The PASTA domain of the Streptococcus pneumoniae kinase StkP poses a problem of mixed chemistry. At this site, nonpolar valine, leucine and proline side chains lie among lysines, glutamates and exposed backbone. A binder must cover the greasy patches without stripping water from polar groups that it cannot pair. The binder here is a nanobody, and residues are numbered sequentially along each chain. No measurements support the structures or binding outcomes below; all are computed predictions.

Target sequence: GKQSFQISNYVGRKSSDVIAELKEKKVPDNLIKIEEEESNESEAGTVLKQSLPEGTTYDLSKATQIVLTVAK

Starting nanobody: QVQLVESGGGMVQPGGSLRLSCAASGFTLGDYWMSWVRRAPGKGPEWVSDIISSTGKTYYADSVKGRFTISRDNAKNTLYLQMNSLKPEDTALYYCVKQPVYGSDSSSSWGQGTQVTVSS

Predicted starting complex, target first:
């Protein structure tokens, strides 16, 4: 049972799949923030950007928010 | 070619201040979500702060809120981190990170880092 995990590259994935993965890793729902952005080049629901860079350590004992920008 | 070159690190006493710079080339810094990340000895990389390309909105890790300020100068293509009220716990190698954007990039780009050492 680790109290941390490494942030993956979520860009280009379905937001529903990413949210499910984060919940499986025990990230509280209130720390997953979705911001929507219009995109003519992406299917709705596609993650466009992420707040925490891939490879950073997410510490579950801290209340760090994860922000995902998702295509609308 | 994307390049990120951090500078401004050094040794400082607790309570001191430092301003880090990240000179970017090969891309327009203001078009991207930019981050500062730090790696303390024996620990994994820890996210510190973001500035969002489109709005200039900023985000901070709780451990640095009120003490650190991220900013950018788009004319100089440079990202900054103003660090005030420094603590020994802030000792780390600080990296500037260009975040990927879907459709443009496949992965993050990281600089080599600049060392910040806070000790009495």
């Amino acid at each position: 049972g680790k109290q941390s995990f490494q942030i993956s590259n979520y860009v280009g994935r379905k937001s529903s799949d990413v949210i499910a993965e984060l919940k499986e890793k025990k990230v509280p729902d209130n720390l997953i923030k979705i911001e929507e952005e219009e995109s003519n080049e992406s299917e709705a629901g596609t993650v466009l950007k992420q707040s925490l860079p891939e490879g950073t350590t997410y510490d579950l004992s801290k209340a760090t928010q994860i922000v995902l920008t998702v295509a609308k | 070619q994307v390049q990120l070159v951090e500078s401004g690190g050094g040794m400082v006493q607790p309570g001191g201040s430092l301003r880090l710079s990240c000179a970017a080339s090969g891309f327009t810094l203001g078009d991207y979500w930019m981050s500062w990340v730090r790696r303390a000895p024996g620990k994994g990389p820890e996210w510190v702060s973001d500035i969002i390309s489109s709005t200039g909105k900023t985000y901070y890790a709780d451990s640095v809120k009120g003490r650190f300020t991220i900013s950018r100068d788009n004319a100089k293509n440079t990202l900054y981190l103003q660090m005030n009220s420094l603590k020994p716990e802030d000792t780390a190698l600080y990296y500037c990170v260009k975040q990927p954007v879907y459709g443009s990039d496949s992965s993050s780009s990281w600089g080599q880092g600049t060392q910040v050492t806070v000790s009495s």

## Candidate 1

The binder's W33, in CDR1, rests against target K49, Q50, S51 and V67, while its S53, in CDR2, grazes K49. Does W33Y+S53D reduce affinity?

Prediction: No, affinity seems steady, and the starting design stays. Y33 keeps most of the packing, trading target V67 for a hydrogen bond to T69. D53 forms a salt bridge with target K49 but sits near the like-charged E37. Gains and costs may cancel.

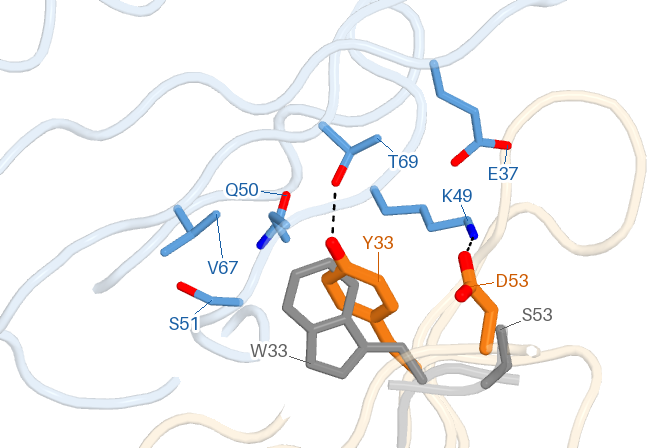
W33Y+S53D is shown with old side chains in gray, new ones in orange, and target E37, K49, Q50, S51, V67 and T69 in blue. The close-ups each come from a single predicted structure, whose polar contacts are dashed; the text counts only contacts that most of the models share.

## Candidate 2

W33V puts a short, branched side chain in place of the rings covering target K49 to S51. Would this variant bind less well than the best design so far?

Prediction: Yes, far less well. No reliable bound structure emerges. Valine probably cannot span the patch that tryptophan or tyrosine covers in this design.

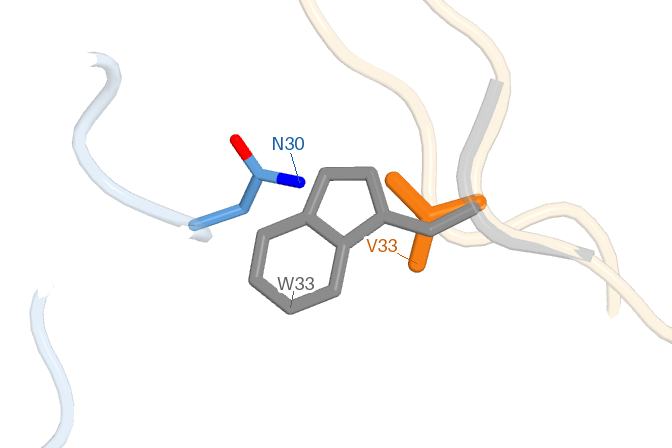
W33V is shown with target N30, the old binder overlaid on the new pose.

## Candidate 3

In the binder's CDR3, V97 touches target P53. Binder Y102 lies against target V11, G12, S42, T46 and L48, and pairs backbones with L48. Does V97Y+Y102V improve, impair or maintain binding?

Prediction: It likely impairs binding severely. The binder has no dependable placement. Tyrosine may crowd target P53, but either edit could be responsible.

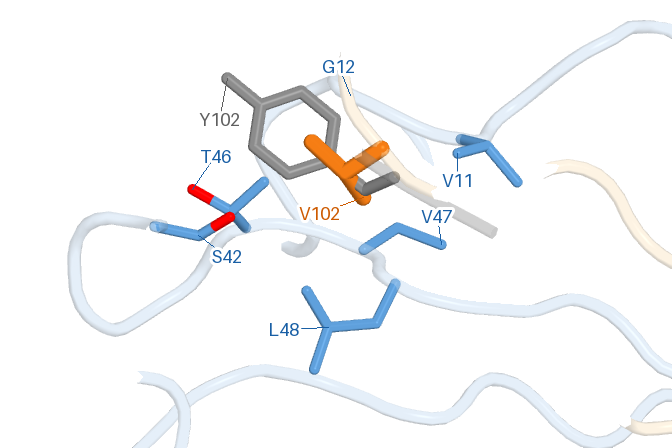
Y102V is shown with target V11, G12, S42 and T46 to L48.

## Candidate 4

The binder's Y59, in CDR2, hydrogen-bonds to target E35, and its V97 meets target P53. Does Y59N+V97I reduce affinity?

Prediction: Yes, affinity seems to fall sharply, and the bound geometry becomes uncertain. Asparagine may be too short to reach the target, or isoleucine too bulky beside the proline; the pair cannot separate these explanations.

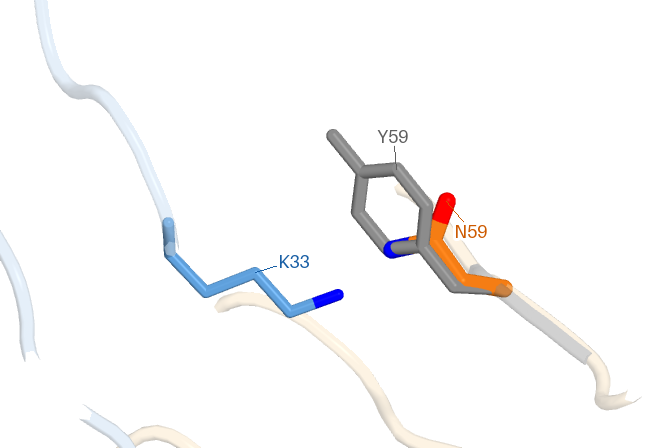
Y59N is shown with target K33, the old binder overlaid on the new pose.

## Candidate 5

Y102A removes the CDR3 ring that contacts target V11, G12, S42, T46 and L48. Would this variant bind less well than the best design so far?

Prediction: No, it would bind better, and Y102A is carried forward. A102 retains both packing and the backbone hydrogen bond with target L48, while binder P100 now reaches target V11. The ring appears dispensable, and removing it may let the loop settle more comfortably.

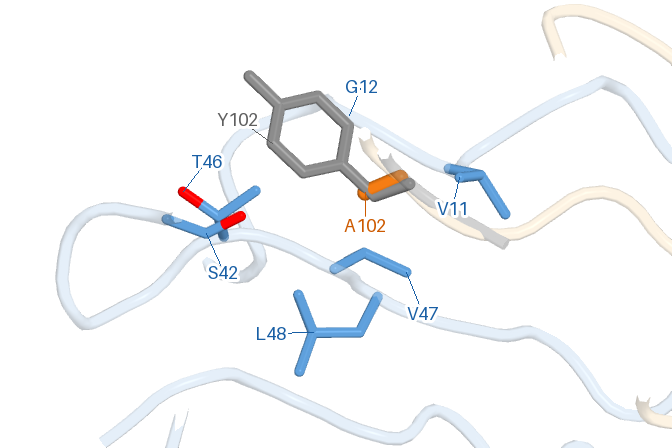
Y102A is shown with target V11, G12, S42 and T46 to L48.

## Candidate 6

A102M places a long, flexible side chain where the binder's alanine adjoins target L48. Does it improve, impair or maintain binding?

Prediction: It likely impairs binding greatly, leaving no trustworthy complex. Size alone cannot explain this, since the larger tyrosine is accommodated. Methionine's shape or flexibility may disturb the backbone pairing.

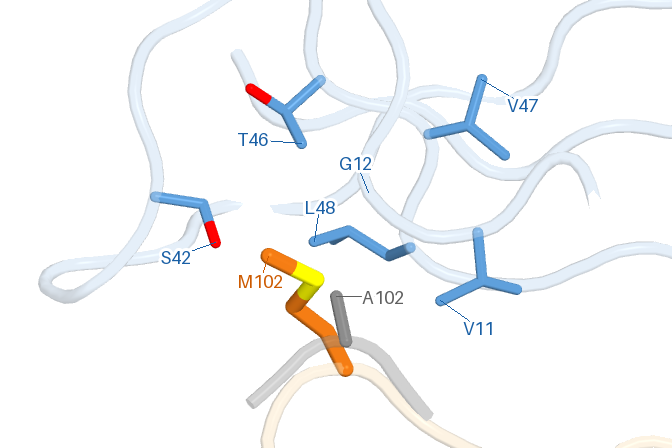
A102M is shown with target V11, G12, S42 and T46 to L48.

## Candidate 7

The binder's S108, in CDR3, only brushes target E54. Does removing its hydroxyl with S108A reduce affinity?

Prediction: No, affinity seems unchanged, and the edit is not kept. Alanine makes the same glancing contact, suggesting that the hydroxyl contributes little in this design.

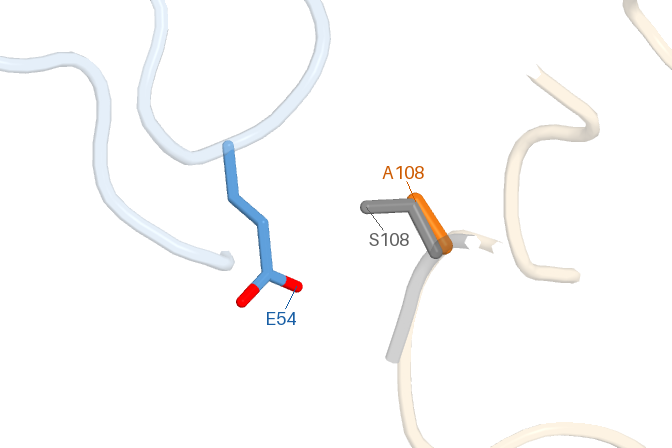
S108A is shown with target E54.

## Candidate 8

The binder's I52, in CDR2, has no consistent target contact, while its A102 pairs with target L48. Would I52F+A102Y bind less well than the best design so far?

Prediction: Yes, far less well, with no convincing bound arrangement. Restoring tyrosine undoes an earlier gain, yet the starting design docks with it. Phenylalanine may therefore add a difficulty here, perhaps by crowding the binder's W33.

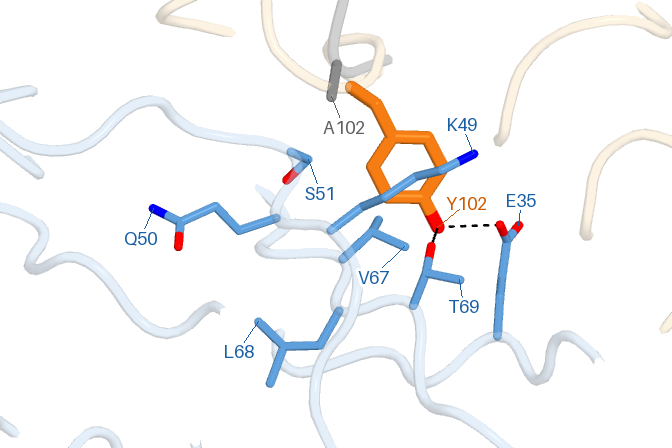
A102Y is shown with target E35, K49 to S51 and V67 to T69, the old binder overlaid on the new pose.

## Candidate 9

W33A leaves only a methyl group where the binder's tryptophan covers target K49, Q50, S51 and V67. Does it improve, impair or maintain binding?

Prediction: It likely impairs binding severely. As with valine, the complex cannot be modelled reliably. Removing the aromatic cover seems costly when nothing else compensates.

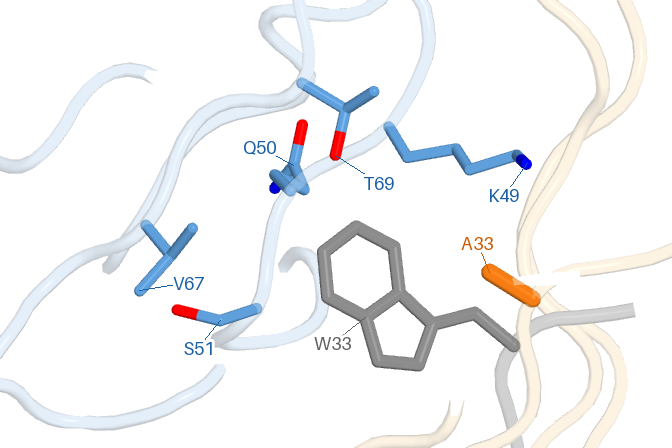
W33A is shown with target K49, Q50, S51, V67 and T69.

## Candidate 10

The binder's Q99, in CDR3, hydrogen-bonds to the backbone of target Q50 and S51 and leans on P53. Does Q99L reduce affinity?

Prediction: No, affinity seems to increase greatly, and Q99L joins Y102A. Leucine fits against target S51 and P53, while binder W47 loses its contact with that proline. The glutamine's hydrogen bonds may barely repay the cost of removing water from its amide, a cost that leucine avoids.

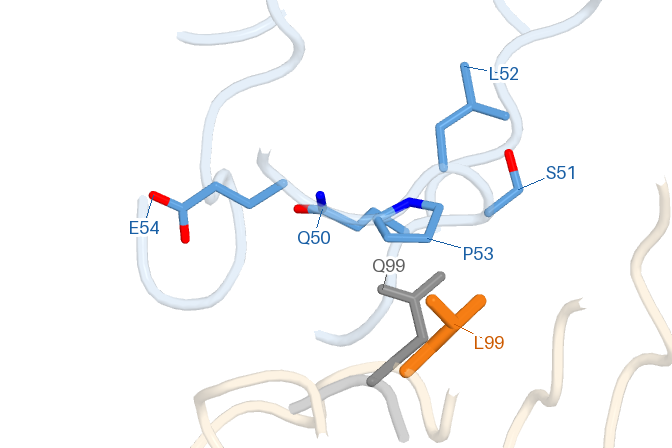
Q99L is shown with target Q50, S51, L52, P53 and E54.

## Candidate 11

The binder's W33 still covers target K49, Q50, S51 and V67, and its I52 now skims target E35. Would W33D+I52F bind less well than the best design so far?

Prediction: No, it would bind far better, and both edits are kept. D33 scarcely reaches target K49, but F52 takes over the packing against target S51 and V67. The aromatic role seems to pass from CDR1 to CDR2. A smaller residue at 33 may give phenylalanine room it lacks in candidate 8, although binder positions 99 and 102 also differ.

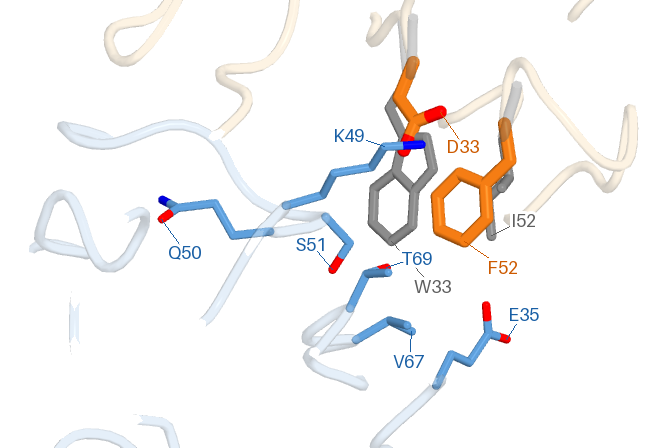
W33D+I52F is shown with target E35, K49 to S51, V67 and T69.

## Candidate 12

F52I takes the binder's ring off target S51 and V67 while leaving D33 in the binder. Does it improve, impair or maintain binding?

Prediction: It likely impairs binding. Isoleucine finds no lasting contact, binder D50 and L99 lose target S51, and binder Y59 loses its bond to target E35. Elsewhere, binder S106 gains target V11, and binder K43 approaches the like-charged target K2. This reversal suggests that the ring itself matters, perhaps also by steadying its neighbours.

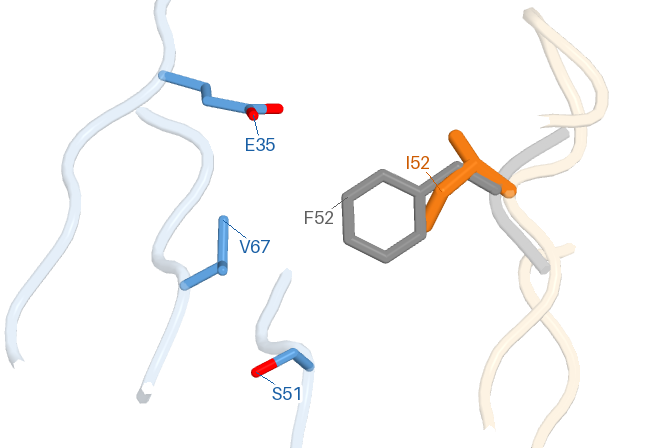
F52I is shown with target E35, S51 and V67.

## Candidate 13

The binder's D50, in CDR2, touches target S51, and its L99 covers target S51 and P53. Does D50T+L99T reduce affinity?

Prediction: No, affinity seems steady, and neither edit is kept. T50 retains the packing and hydrogen-bonds to the backbone of target S51, while T99 only grazes target V11, Q50 and P53. Binder W47 also bonds to that backbone, and binder D33 and S35 settle against target K49 and P53, respectively. However, binder P45 loses its packing against target T56, and binder P100 leaves target V11 and Q50. The new contacts plausibly offset those lost.

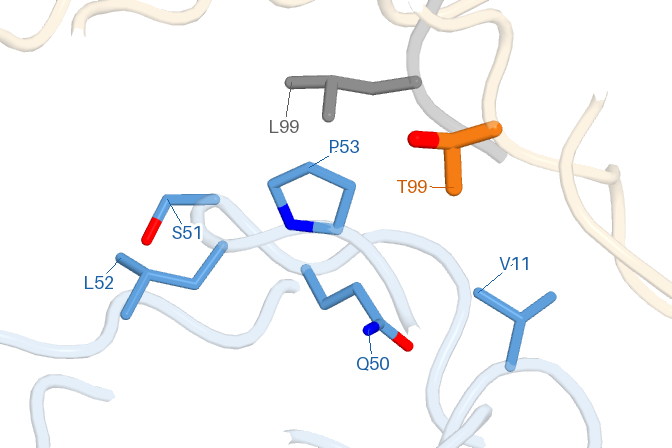
L99T is shown with target V11 and Q50 to P53.

## Candidate 14

F52L replaces the binder's ring over target S51 and V67 with a smaller nonpolar group. Would this variant bind less well than the best design so far?

Prediction: Yes, slightly less well. Leucine makes no stable contact, binder D50 and L99 again lose target S51, and binder Y59 loses target E35. Hydrophobicity alone seems an incomplete substitute for the ring's reach and flat face.

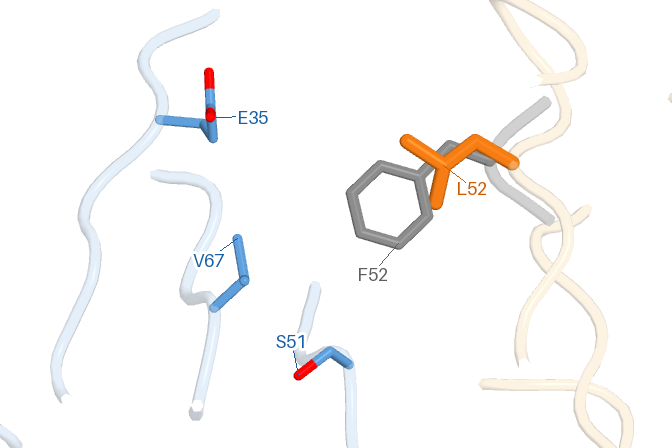
F52L is shown with target E35, S51 and V67.

## Candidate 15

The binder's S35, in CDR1, lightly touches target S51 and P53. Does S35V improve, impair or maintain binding?

Prediction: It likely impairs binding. Valine presses against target P53, but binder P100 loses target V11 and Q50, and binder V101 loses target K49. The added bulk may displace CDR3, buying local contact at a greater cost elsewhere.

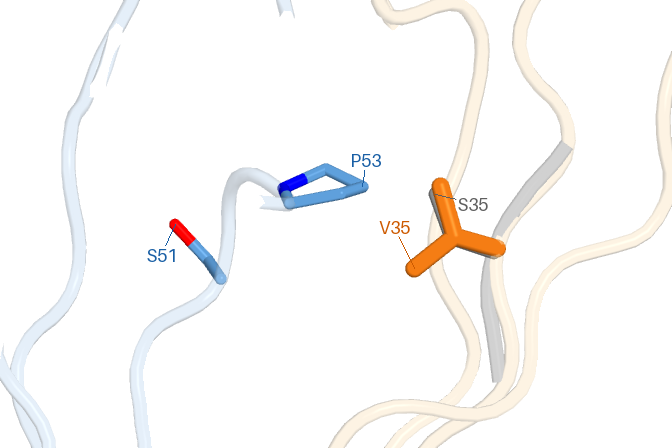
S35V is shown with target S51 and P53.

## Candidate 16

Y59K introduces a positive charge where the binder's tyrosine hydrogen-bonds to target E35. Does it reduce affinity?

Prediction: No, affinity seems about the same, and tyrosine stays. Rather than forming a salt bridge with target E35, lysine hydrogen-bonds to target Q65 and lies along V67. Binder P100 loses target Q50, and binder S108 loses the hydrogen bonds it makes to target E54 in the best design so far. The exchange appears roughly even.

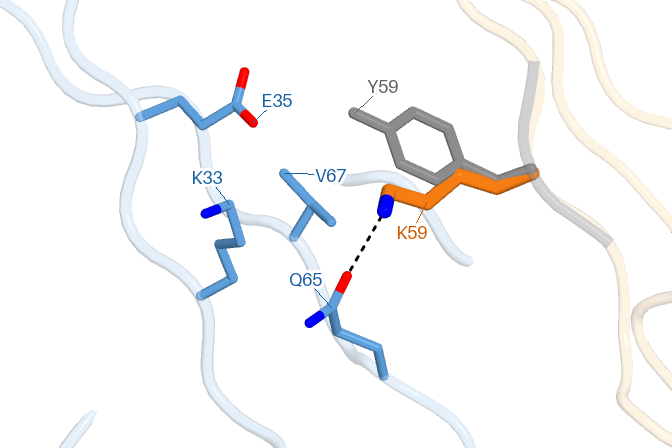
Y59K is shown with target K33, E35, Q65 and V67.

## What this target wants

The best design overall carries W33D+I52F+Q99L+Y102A. Its interface is modelled with confidence, and it is predicted to bind far better than the starting nanobody.

Final sequence: QVQLVESGGGMVQPGGSLRLSCAASGFTLGDYDMSWVRRAPGKGPEWVSDIFSSTGKTYYADSVKGRFTISRDNAKNTLYLQMNSLKPEDTALYYCVKLPVAGSDSSSSWGQGTQVTVSS

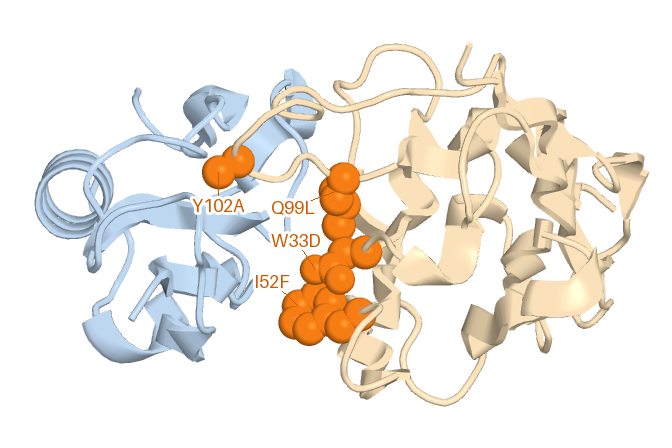
The final complex shows the target in pale blue and the binder in pale orange, with the side chains of W33D+I52F+Q99L+Y102A as orange spheres.

The predictions favor nonpolar cover around target P53, supplied by binder V37, V97, L99 and W110. They also favor an aromatic ring over target S51 and V67, best supplied here by binder F52 alongside D33. At binder position 102, alanine is the preferred residue tried, preserving the backbone pairing with target L48 while binder P100 and V101 cover target V11, Q50 and K49.

The framework contributes further modelled contacts: binder P45 pairs backbones with target T57, binder E46 forms a salt bridge with target K62, and binder W47 rests on target L52 and T64. These positions are never edited, so their importance is untested. There is latitude at binder 59, for tyrosine or lysine, and at 108, for serine or alanine.

The predictions argue against leaving both binder positions 33 and 52 without a ring, and against methionine at 102 or valine at 35. Enlarging binder V97 or combining W33 with F52 also looks risky, though that evidence comes only from paired edits. Overall, they favor side chains that cover the nonpolar patches while leaving neighbouring loops room to lie against the target.